Q: The binder covers a largely hydrophobic patch of strands, loops and a helix, edged with positive charges, on a Lactonifactor protein of the polyketide cyclase/dehydrase and lipid transport family.

The target is: MSRYYEEVSVLGDRKLIEEAAGRYLQKEGFQEMGEEGLWGKLYSITGGPHFIQLTMGEGRVAVQAWIKIALLPRLWIGEMGLKGLYGFLAKRQMRRRLEELEKVMKGV

The starting 70-residue minibinder is: NILDGMSLEELQMFYVYYISQYDDEEEGYEALKELIELFEEKGNLSPAQQEVYESMKNLAELYEKDQANQ

How do they meet?

A: Binder helix 1 lies against target L71, L75 and Y86, while helices 2 and 3 cover target L85 and F88. All structures and outcomes here are predictions, untested by experiment. Each mutant is compared with the parent sequence, the best design so far.

Q: Is D23S with D66E an improvement on the start?

A: No, it is predicted to be on par, so neither is kept. In a binder loop, S23 retains the backbone hydrogen bond to target G84. In helix 3, E66 loses the salt bridge to target R92 but adds contact with L89. Binder Q67 now hydrogen-bonds to that arginine, perhaps compensating.

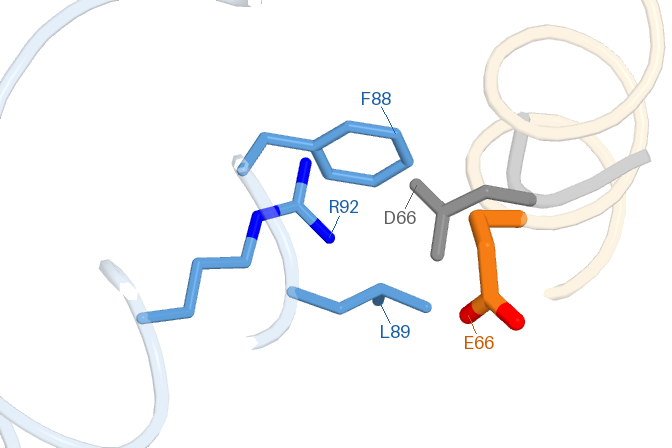
D66E beside target F88, L89 and R92, with the old side chain gray, the new one orange and target residues blue. Dashes in these pictures mark polar contacts in a single prediction; the text counts only contacts that most of the models share.

Q: True or false: V16L would outperform the parent sequence.

A: False, they tie in the predictions, and valine stays. Either hydrophobic side chain on helix 1 rests against target Y86, so the extra carbon seems to add little.

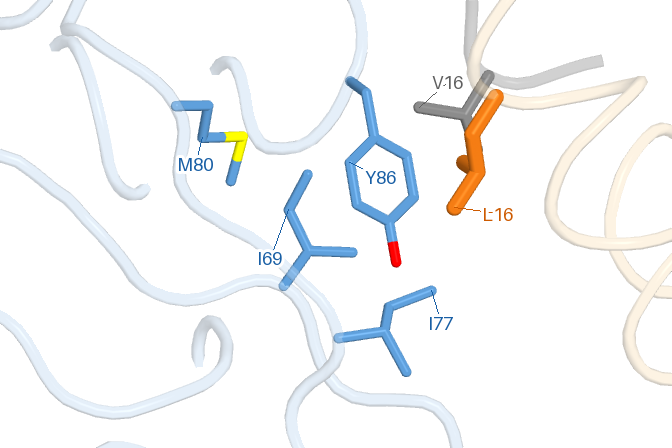
V16L with target I69, I77, M80 and Y86.

Q: Is E25F with L59M better, worse or the same?

A: Worse, as modelled. In helix 2, F25 touches target G84, L85 and F88 but gives up salt bridges to R92 and R95. In helix 3, M59 trades target L85 for Y86. Binder D23 also loses its backbone hydrogen bond. The lost polar contacts may be responsible, though neither substitution is isolated.

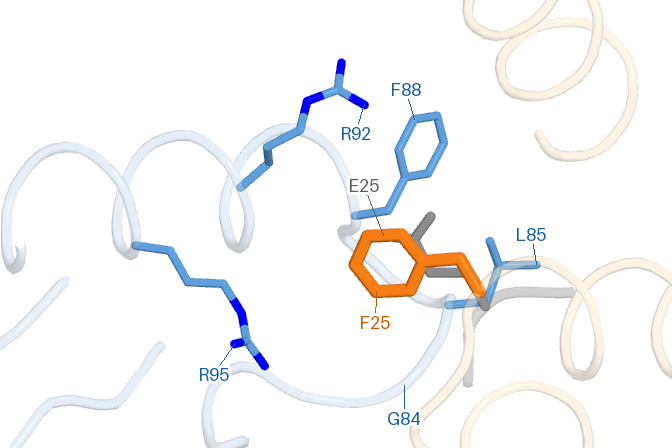
E25F with target F88, R92 and R95.

Q: What does M56Q do to binding?

A: It enhances predicted binding and enters the parent sequence. Neither residue at this helix 3 position steadily touches the target. Elsewhere, binder E9 moves from target L75 to L71, binder V16 gains target I69, and binder E25 leaves target F88. These shifts don't clearly explain the gain.

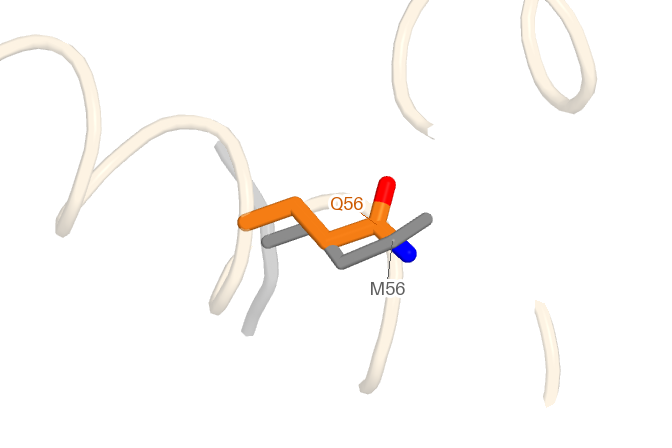
M56Q, with no target residue close enough to draw.

Q: Does I19V reduce the binder's hold?

A: No, the computed hold is about the same, and isoleucine stays. The shorter valine on helix 1 only grazes target L85 and Y86, suggesting that isoleucine's firmer contact with Y86 is dispensable.

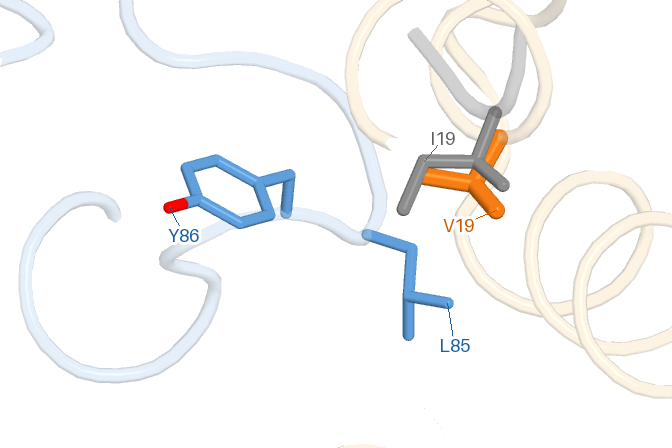
I19V with target L85 and Y86.

Q: What would you anticipate from E37Q?

A: Essentially no change in predicted binding, so it isn't kept. Charged or neutral, this helix 2 residue makes no lasting target contact.

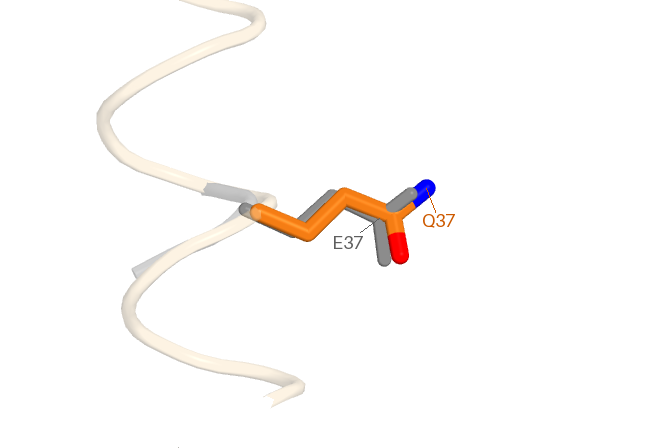
E37Q, with no target residue within drawing range.

Q: Is Y17I with D23Y an improvement?

A: No, it is predicted to be a large step backward. In the parent sequence, Y17 on helix 1 touches target M1 and hydrogen-bonds to the I77 backbone, while binder D23 lies against target K83 and G84. The mutant can't be placed reliably on the target, so its contacts offer no explanation.

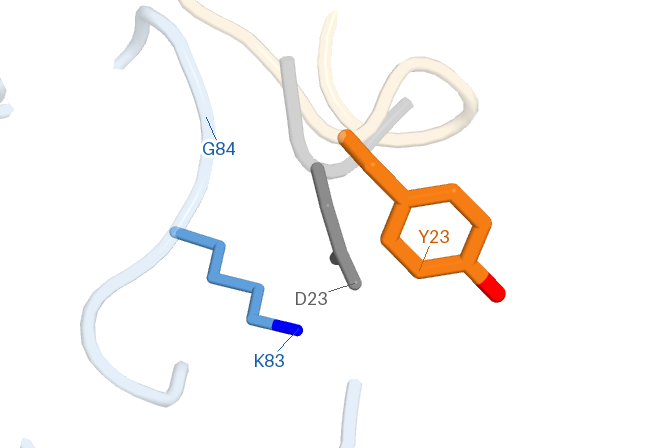
D23Y with target K83 and G84.

Q: True or false: Y17Q would outperform the parent sequence.

A: False, a tie is predicted, and the parent sequence stands. Glutamine loses both of tyrosine's target contacts, suggesting they are expendable, though binder E9 and Q12 may compensate by reaching target I77.

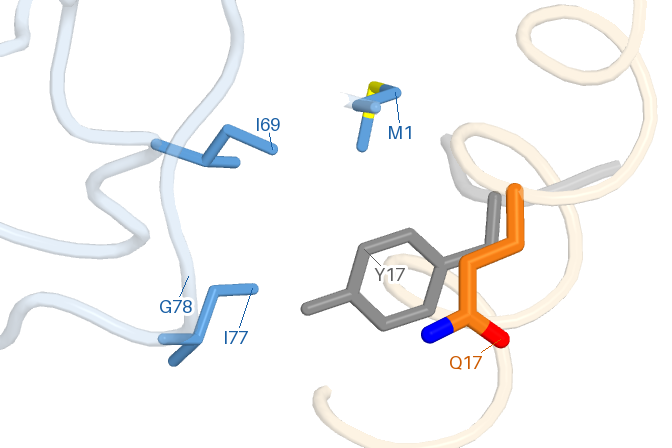
Y17Q with target M1, I69 and I77.

Q: Is I19P with E25Q better, worse or the same?

A: Far worse in the predictions. The binder shifts, although P19 still touches target Y86. Neutral Q25 exchanges the salt bridge to target R92 for a hydrogen bond to the G84 backbone. Proline may distort helix 1, the lost charge may matter, or both.

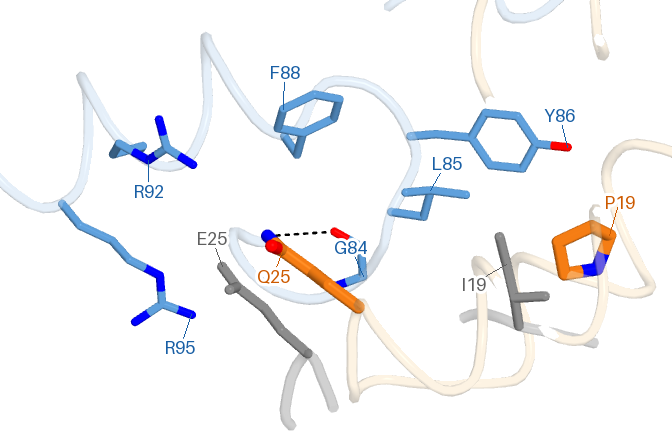
E25Q and I19P with target G84, Y86 and R92.

Q: What do E9K and N in place of Y17, written Y17N, do together?

A: They enhance modelled binding, and both join M56Q in the parent sequence. On helix 1, position 9 moves from target L71 to I77. Binder N17 only brushes target M1 and loses tyrosine's hydrogen bond. Lysine's long carbon chain may suit the hydrophobic strand, but neither substitution can be credited alone.

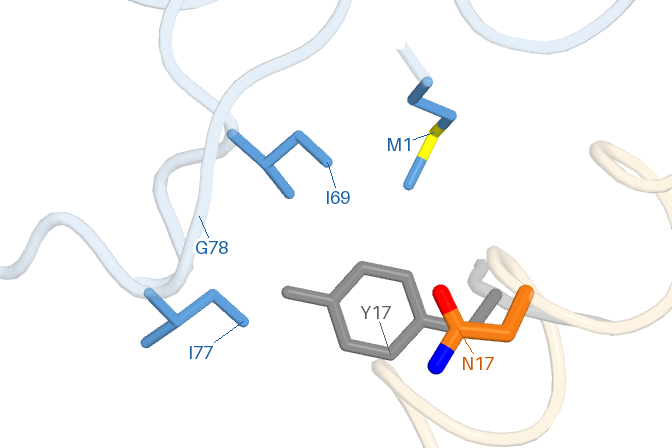
Y17N with target M1, I69 and I77.

Q: Does Y15F with N17D reduce the hold?

A: Yes, the predicted hold falls sharply. On helix 1, F15 retains little of tyrosine's contact with target Y86, and binder D17 has no steady partner. Despite some new packing nearby, binder Q12 loses its hydrogen bond to target Y86, and binder L8 and K9 lose their strand contacts. Either the missing hydroxyl or the added charge could unsettle this face.

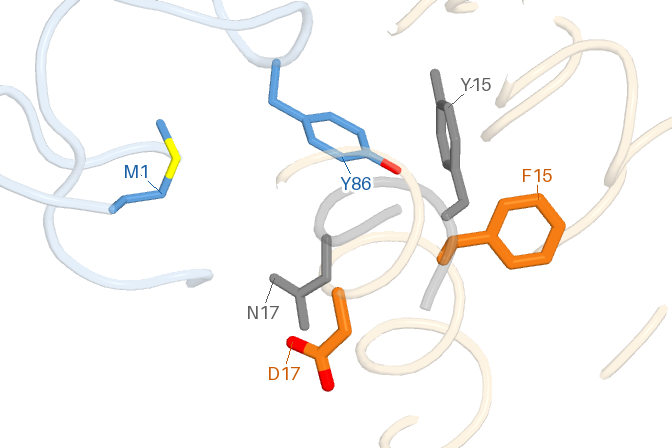
Y15F and N17D with target M1 and Y86.

Q: What would you anticipate from D23L with Q70R?

A: A steep decline in predicted binding. Binder D23 normally bonds to the target G84 backbone, whereas the binder's terminal Q70 hardly reaches target R92. That makes D23L the likelier cause, but the mutant has no dependable modelled position to confirm it.

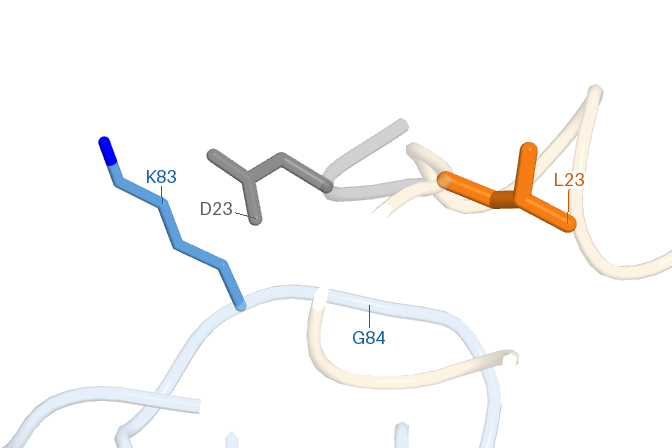
D23L, laid onto the parent sequence's pose, with target K83 and G84.

Q: Is E25R with D66L an improvement?

A: No, it is a major computed setback. Both original binder acids form salt bridges with target R92. This mutant removes them and adds a positive charge, so repulsion is plausible, although its placement is too uncertain to read contacts.

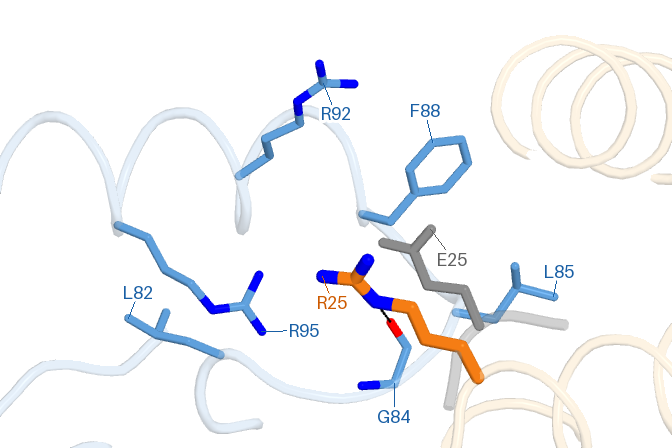
E25R with target F88, R92 and R95.

Q: True or false: D23N with L62F would outperform the parent sequence.

A: False, it is expected to underperform. Binder N23 preserves aspartate's contacts but lacks its charge beside target K83. On helix 3, F62 keeps target F88 but loses L89. Either change could account for the drop.

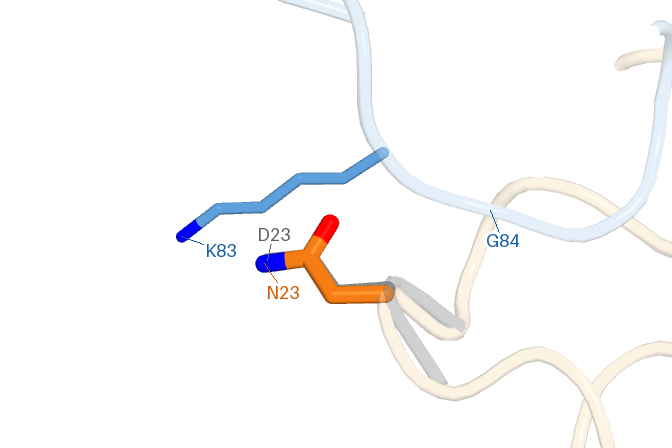
D23N with target K83 and G84.

Q: Is D23W alone better, worse or the same?

A: Far worse, by prediction. Tryptophan still touches target K83, but the backbone hydrogen bond to G84 disappears. Serine and asparagine preserve that bond, while the tyrosine and leucine mutants also fare very poorly, suggesting that bulky hydrophobic residues keep the two loops from meeting closely.

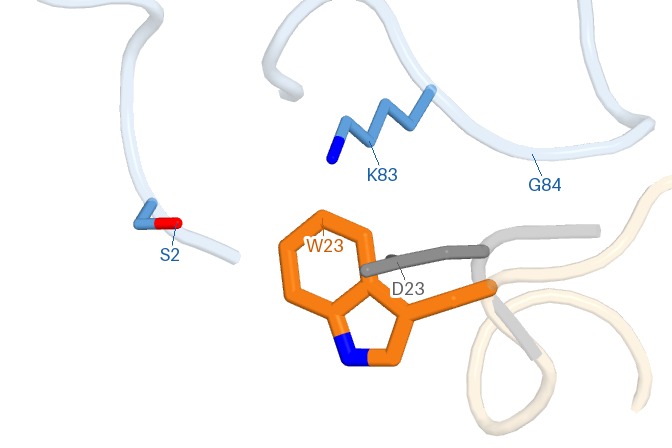
D23W with target S2, K83 and G84.

Q: What does S20D do to binding?

A: It enhances predicted binding and is kept. Serine on helix 1 touches only target M1. Aspartate also meets target G84 and Y86, hydrogen-bonds to the L85 and Y86 backbone, and forms a salt bridge with K91. Its carboxylate seems well matched to backbone NH groups beside a lysine. Binder I19 and E25 also gain contact with target L85 and F88, respectively.

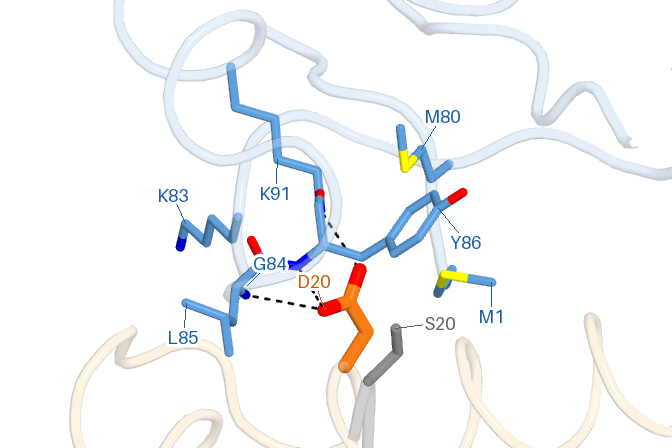
S20D with target M1, G84, L85, Y86 and K91.

Q: Which design is best overall?

A: The one carrying E9K, Y17N, S20D and M56Q, predicted to bind far better than the start.

Its sequence is: NILDGMSLKELQMFYVNYIDQYDDEEEGYEALKELIELFEEKGNLSPAQQEVYESQKNLAELYEKDQANQ

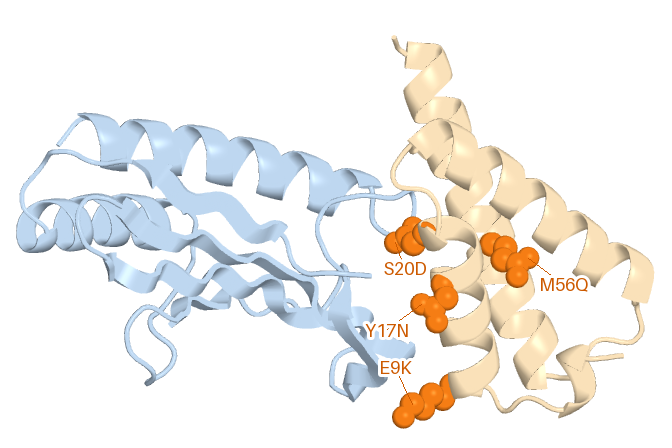
The final complex, with the target pale blue, the binder pale orange and side chains that differ from the start as orange spheres.

Q: What does this target want from a binder?

A: The predictions favor hydrophobic cover with well-placed acids. Binder L8, K9, Q12 and M13 cover the target strand residues I69, L71 and I77. Binder Y15, V16 and I19 surround target Y86, which also hydrogen-bonds to binder Q12. Binder L32, L59, L62 and Y63 cover target L85, F88 and L89.

They also favor aspartate at binder position 20, facing the target loop backbone and K91, acids at binder 25 and 66 near target R92, and a small polar residue at binder 23 that preserves the bond to target G84. Binder position 17 needs no aromatic ring.

Avoid bulky hydrophobic residues at 23. Losing the acid at 25, placing proline at 19, and combining Y15F with N17D also look unfavorable, though that evidence comes only from paired substitutions.